Fitting a helical minibinder to a SUF system Fe-S cluster assembly protein

A surface that mixes carboxylates with nonpolar side chains poses two chemical problems at once. Its oily groups are best covered closely, while its charges must either stay in water or find polar partners. The site considered here, on a SUF system Fe-S cluster assembly protein from Acetobacteraceae, is such a surface, built from both helices and loops. The binder is a 63-residue helical protein. All structures and effects described are computed rather than measured, each effect resting on how a structure prediction model scores the interface.

Target sequence: MTSQENSVTSDADVKSSSYINEDAVIEAISEVYDPEIPVNVYDLGLIYAIDLHDDGKVVVEMSLTAPNCPSAQELPEMVKEAVETVENVKEVEVKLIWDPPWDMSRLSDAARLALNLF

Starting binder sequence: NRERRRRRRKMRILKMLARAMEMLLEKMYEVYENEGGEERERKLRALMEQFLEVYRKFMRVLQ

At the outset the binder meets the target through its first helix. Binder R12 and K15 form salt bridges with target D43 and E31, while binder I13, M16, R19, A20 and M23 lie against a surface that includes target Y33, I37, P38, A110 and L113. Each step makes one swap in the incumbent, the best design so far, and is judged against it.

The first step is M23R. Binder M23, in the first helix, rests against I37 and P38 in a target loop. The variant scores below the starting design, which remains the incumbent. The model finds no reliable placement for it, so the arginine's contacts are unknown. A charged guanidinium is probably a poor substitute for a thioether beside two nonpolar residues.

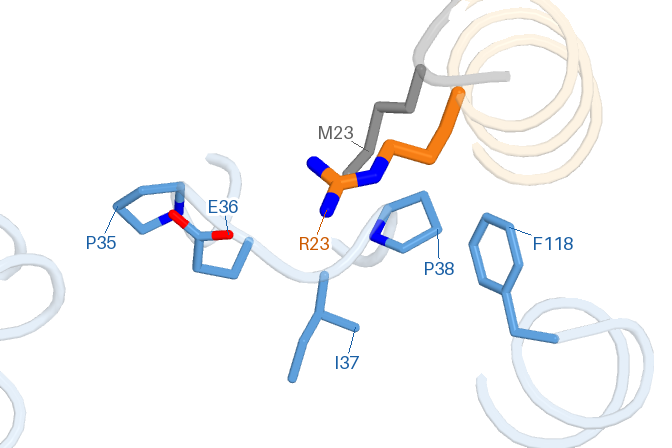
The M23R swap beside target E36, I37, P38 and F118, with the old side chain in gray, the new one in orange and target residues in blue. Dashes in these pictures mark polar contacts in a single prediction; a bond that most other predictions lack is treated as absent in the text.

Q50R alters the second helix, where the glutamine has no consistent contact with the target. Predicted binding is stronger, and the variant becomes the incumbent. R50 donates a hydrogen bond to the backbone of target F118, and binder K57 now touches target L113. Arginine's greater reach and its several donor groups plausibly help fasten the second helix to the end of the target chain.

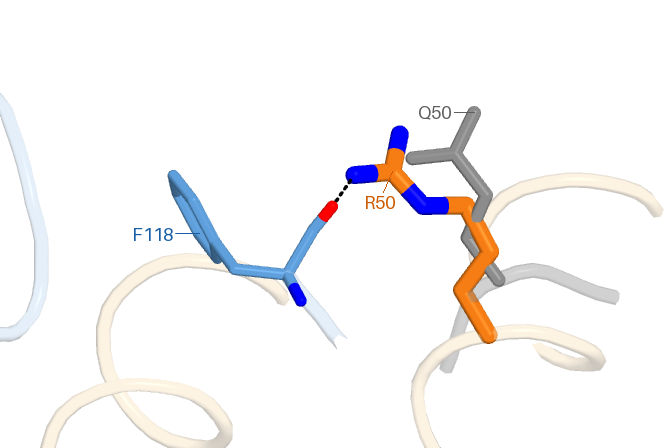
The Q50R swap near target F118.

R8M replaces a first-helix arginine that forms a salt bridge with target D23. Computed binding goes up, and M8 is carried forward along with R50. The methionine lies against D23 with no ion pair, and farther along the helix binder L17 gains a contact with target A114. An exposed salt bridge may be worth little when water competes for both partners. Removing one charge from a run of arginines may also ease repulsion within the helix.

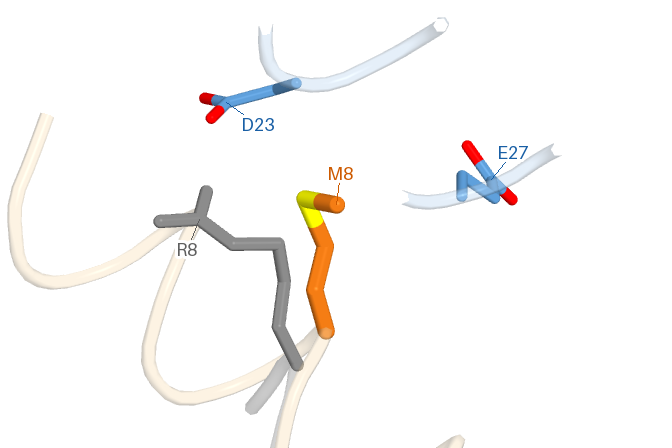
The R8M swap with target D23 and E27.

In M16L, the residue exchanged sits in the middle of the binding face, touching target Y33, V39, D43, A110 and A111. The variant is far inferior by the score, and its position on the target is uncertain. Leucine is similarly hydrophobic but shorter and branched. It probably cannot follow the path by which the flexible methionine reaches both the target loop and the helix opposite.

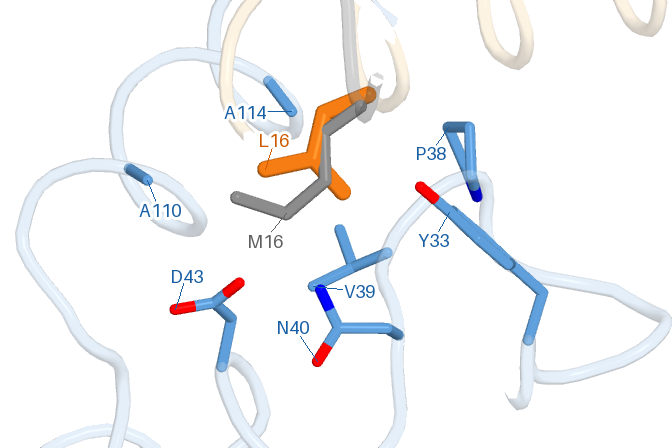
The M16L swap among target Y33, V39, D43 and A110.

Near the start of the first helix, R5I changes an arginine that only grazes target D23. This design is predicted to bind more weakly and is set aside. I5 makes no lasting contact with the target. The arginine may offer a loose electrostatic attraction to the acidic surface, for which an exposed isoleucine gives nothing in return.

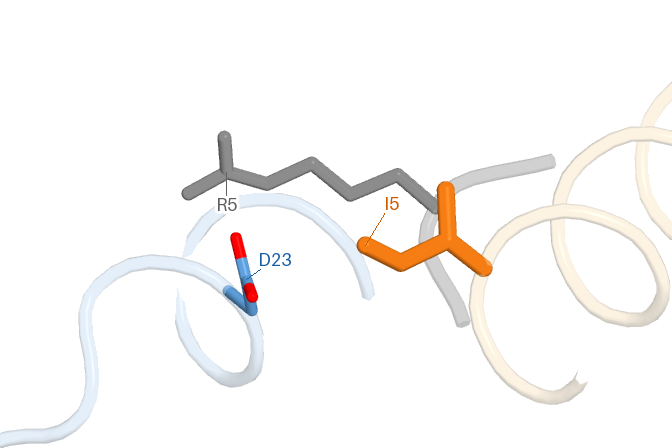
The R5I swap near target D23.

L24Y puts a phenol in place of a first-helix leucine that leans on target F118. Predicted binding is much weaker, and the model cannot settle on an arrangement of the complex. Although two aromatic rings can pair favorably, the tyrosine may be too large here, or its hydroxyl may lack a partner.

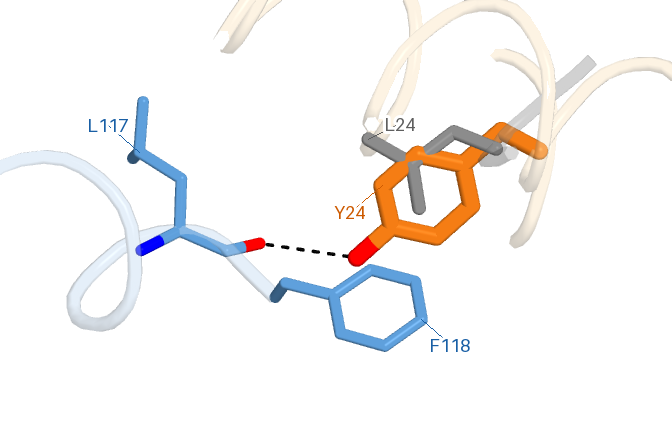
The L24Y swap beside target L117 and F118.

E53M removes a negative charge from the second helix, at a position with no regular contact with the target. The score is essentially unchanged, and the incumbent keeps E53. The methionine also fails to engage the target, which suggests that added hydrophobicity earns little unless it reaches a surface to cover.

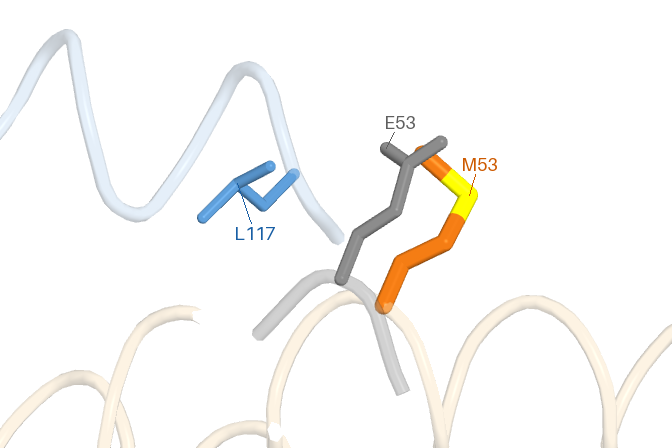
The E53M swap near target L117.

M8F returns to the methionine that lies against target D23. The variant scores far below the incumbent, with no trustworthy binding geometry. Both arginine and methionine, the residues accommodated here, are unbranched and flexible. A broad, rigid ring may crowd the target helix, so the earlier gain is unlikely to reflect a simple preference for nonpolar bulk.

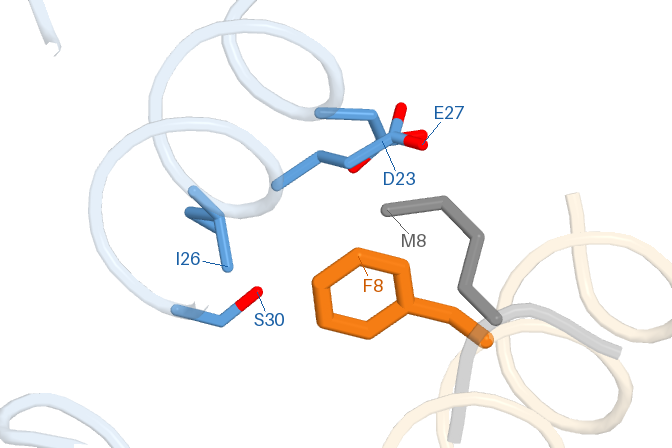
The M8F swap, overlaid on the incumbent's pose, with target D23, I26, E27 and S30.

K57I changes a second-helix lysine that lies across target L113 and L117. Computed binding goes down, and the lysine stays. I57 still touches L117 but no longer reaches L113, and binder L17 loses its contact with target A114. The long methylene chain of lysine appears to span two leucines in a way that the shorter isoleucine cannot.

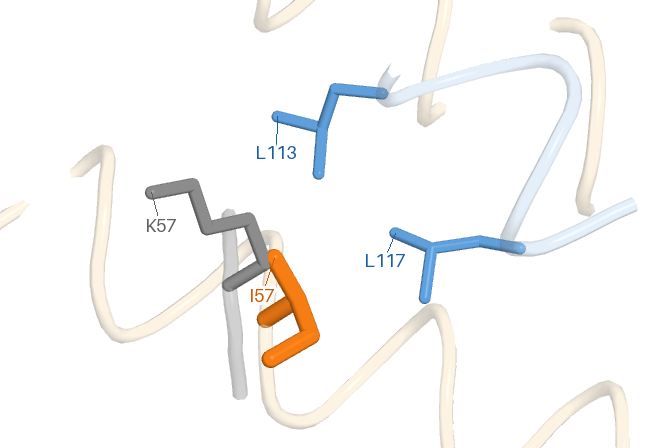
The K57I swap against target L113 and L117.

With L24F, the leucine touching target F118 gives way to an aromatic ring without a hydroxyl. The design is predicted to bind far more weakly and has no dependable docked structure. Since phenylalanine and tyrosine both fare badly, the hydroxyl alone is an unlikely explanation. The size or flat shape of the ring is the more probable difficulty.

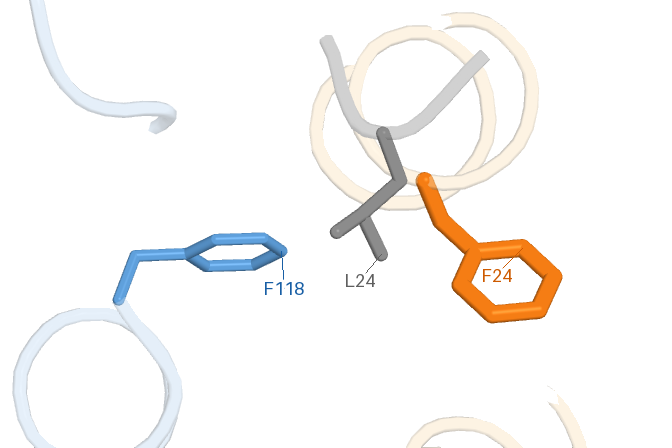
The L24F swap beside target F118.

R9S shortens a first-helix arginine that holds no steady contact with the target. By the score the variant is greatly inferior, and its placement is unresolved. The contacts do not explain this. Serine's lower helix propensity could contribute, as could the loss of long-range attraction to an acidic target.

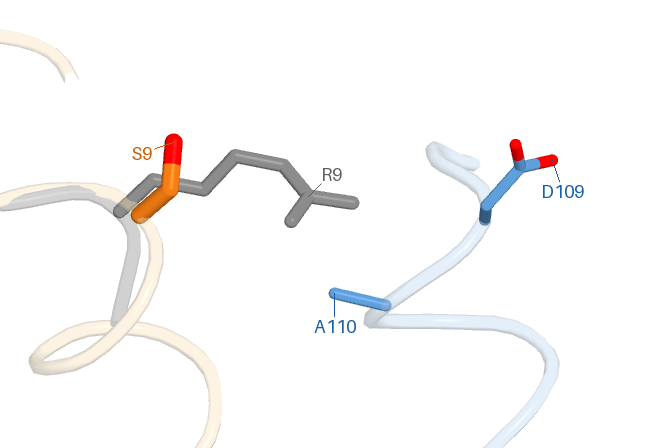
The R9S swap, superimposed on the incumbent's pose, near target D109 and A110.

M23V revisits a methionine that, in the present incumbent, touches target E36, I37, P38 and F118. Computed binding falls steeply, and no convincing complex emerges. Valine keeps the nonpolar character but is probably too short to span the loop and F118. Its beta branch is also less at ease in a helix.

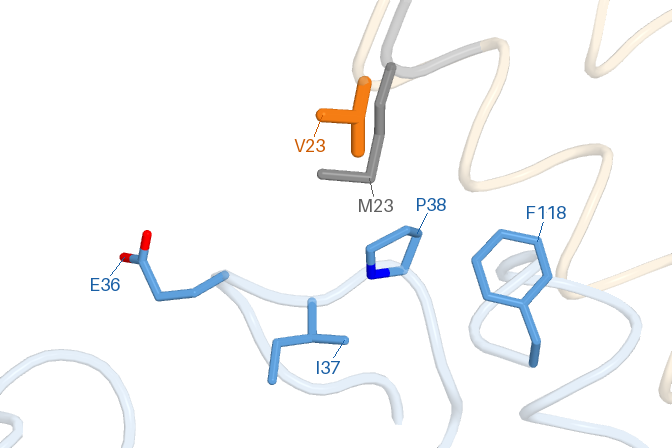
The M23V swap with target E36, I37, P38 and F118.

K15I exchanges the first-helix lysine that pairs with target E31. The result scores well below the incumbent by a large margin, and the model is unsure where the binder sits. Isoleucine cannot form the salt bridge and would leave the carboxylate beside a hydrocarbon. This ion pair seems to matter more than the one given up at position 8.

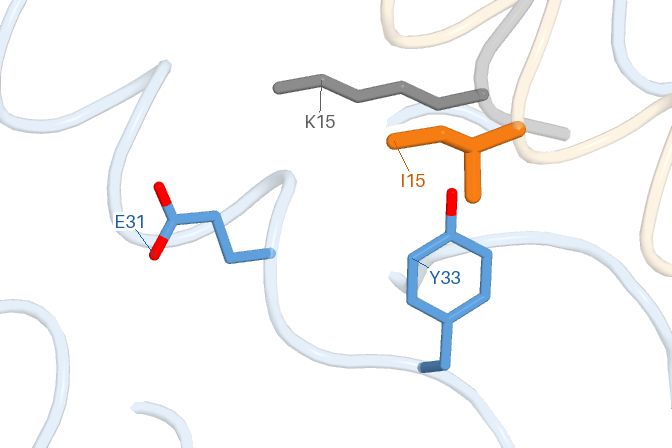
The K15I swap near target E31 and Y33.

A20F enlarges a first-helix alanine whose methyl group meets target P38. Predicted binding is far weaker, with no well-defined orientation on the target. That so small a side chain reaches the proline implies a close approach of helix and loop, and a benzyl group would probably force them apart.

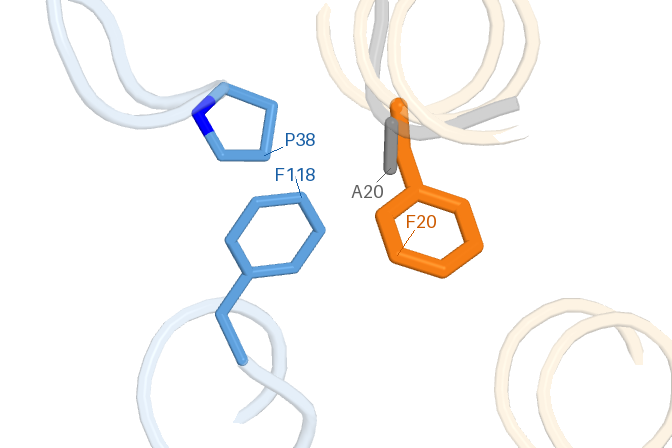
The A20F swap beside target P38 and F118.

M23Q offers an unbranched, neutral amide in place of the methionine that meets target E36, I37, P38 and F118. It is far inferior by the score and cannot be placed with confidence. Glutamine has roughly the length of methionine but is polar. Taken with the arginine and valine results, this suggests that the position needs both reach and a nonpolar end.

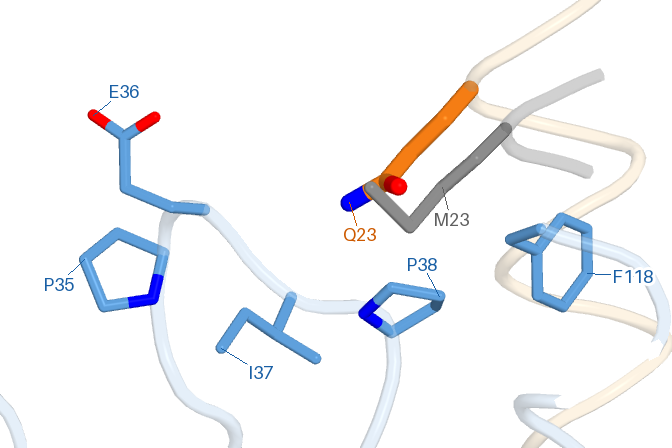
The M23Q swap against target E36, I37, P38 and F118.

K27F changes a lysine farther along the first helix, where it rests on target F118. Computed binding drops sharply, and the binding mode is left in doubt. A lysine can lay its methylenes against a ring while keeping its charge in water. Phenylalanine has neither that flexibility nor the charge, and either loss could be responsible.

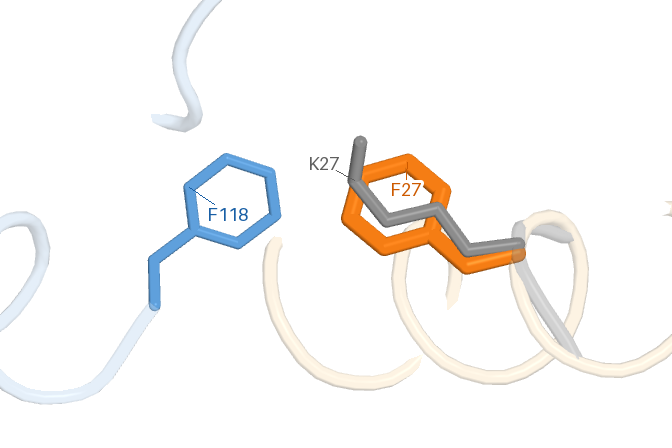
The K27F swap, laid over the incumbent's pose, next to target F118.

R12E reverses the charge of a first-helix residue that touches target S30 and Y42 and forms a salt bridge with D43. The variant is predicted to bind much more weakly, and no credible pose is found. Glutamate would face D43 with a like charge, probably turning attraction into repulsion, and its shorter chain would cover less of the neighboring surface.

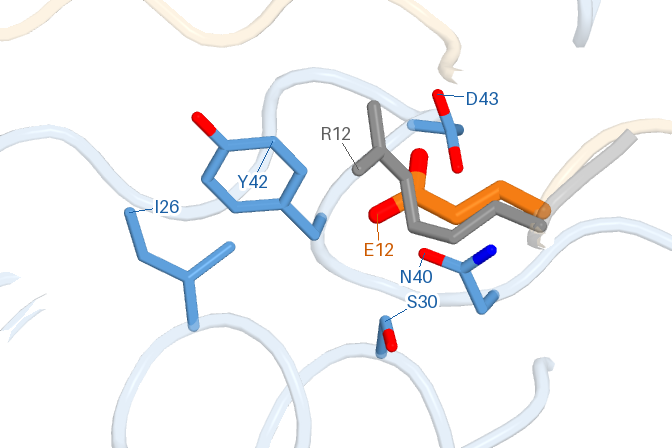
The R12E swap, shown in the incumbent's pose, with target S30, Y42 and D43.

I13L moves a branch point in a first-helix side chain that, in the incumbent, touches only target A110. The variant scores far above the incumbent and takes its place. L13 keeps the contact with A110 and also reaches target L113. The two residues are isomers, so the gain probably comes from shape, with leucine carrying its bulk farther from the backbone and also suiting a helix better.

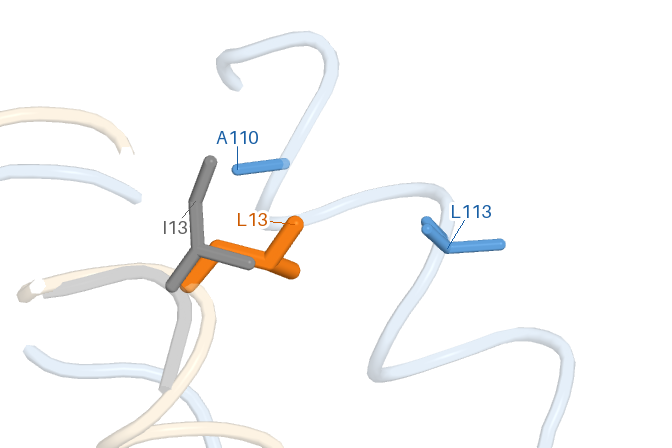
The I13L swap against target A110 and L113.

V54P places a proline in the second helix, replacing a valine that touches target L117. Predicted binding is much weaker, the complex is poorly defined, and the valine is retained. Proline lacks the amide hydrogen needed for helical hydrogen bonding. It probably distorts the segment that presents R50 and K57, in addition to disturbing the contact with L117.

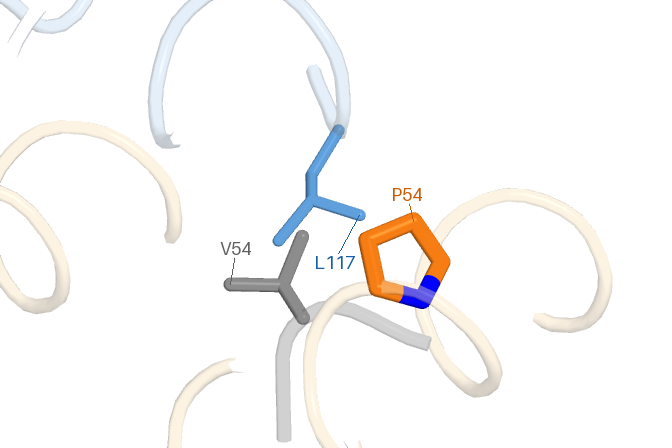
The V54P swap, mapped onto the incumbent's pose, near target L117.

The best design of the series carries R8M/I13L/Q50R. It scores far above the starting binder, and its interface is predicted with confidence.

Final binder sequence: NRERRRRMRKMRLLKMLARAMEMLLEKMYEVYENEGGEERERKLRALMERFLEVYRKFMRVLQ

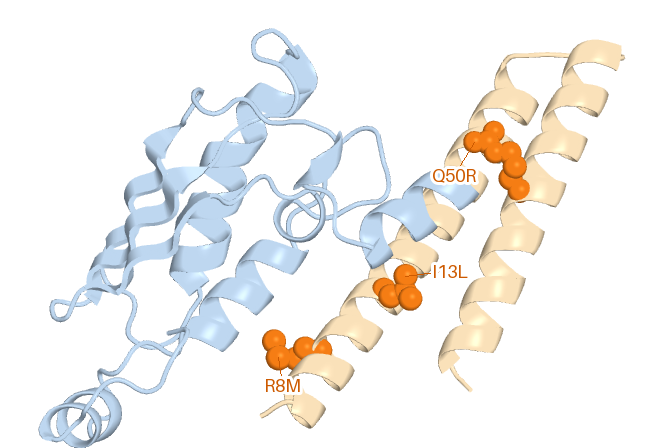
The whole final complex, with the target in pale blue, the binder in pale orange and the side chains that differ from the start as orange spheres.

For this target, the predictions favor a nonpolar core of closely specified shape on the binder's first helix. Position 13 does better with leucine, against target A110 and L113. Position 16 favors methionine between the loop bearing target Y33 and V39 and the helix bearing A110 and A111. Position 20 suits a small residue at target P38, position 23 a long nonpolar chain reaching I37, P38 and F118, and position 24 leucine beside F118.

Around that core, the predictions favor positive charges at binder R12 and K15, paired with target D43 and E31, and the retention of R5 and R9 despite their scant contact. Target D23 is met by a flexible methionine at binder position 8 and, in the final model, by a salt bridge from R4. At the other end, binder K27 lies on target F118, and an unbroken second helix supplies R50 for the backbone of F118, V54 for L117, and K57 for both L113 and L117. The changes to avoid, by these predictions, are aromatic rings at 8, 20, 24 and 27, shorter branched replacements at 16, 23 and 57, polar ends at 23, loss or reversal of charge at 12 and 15, and proline at 54.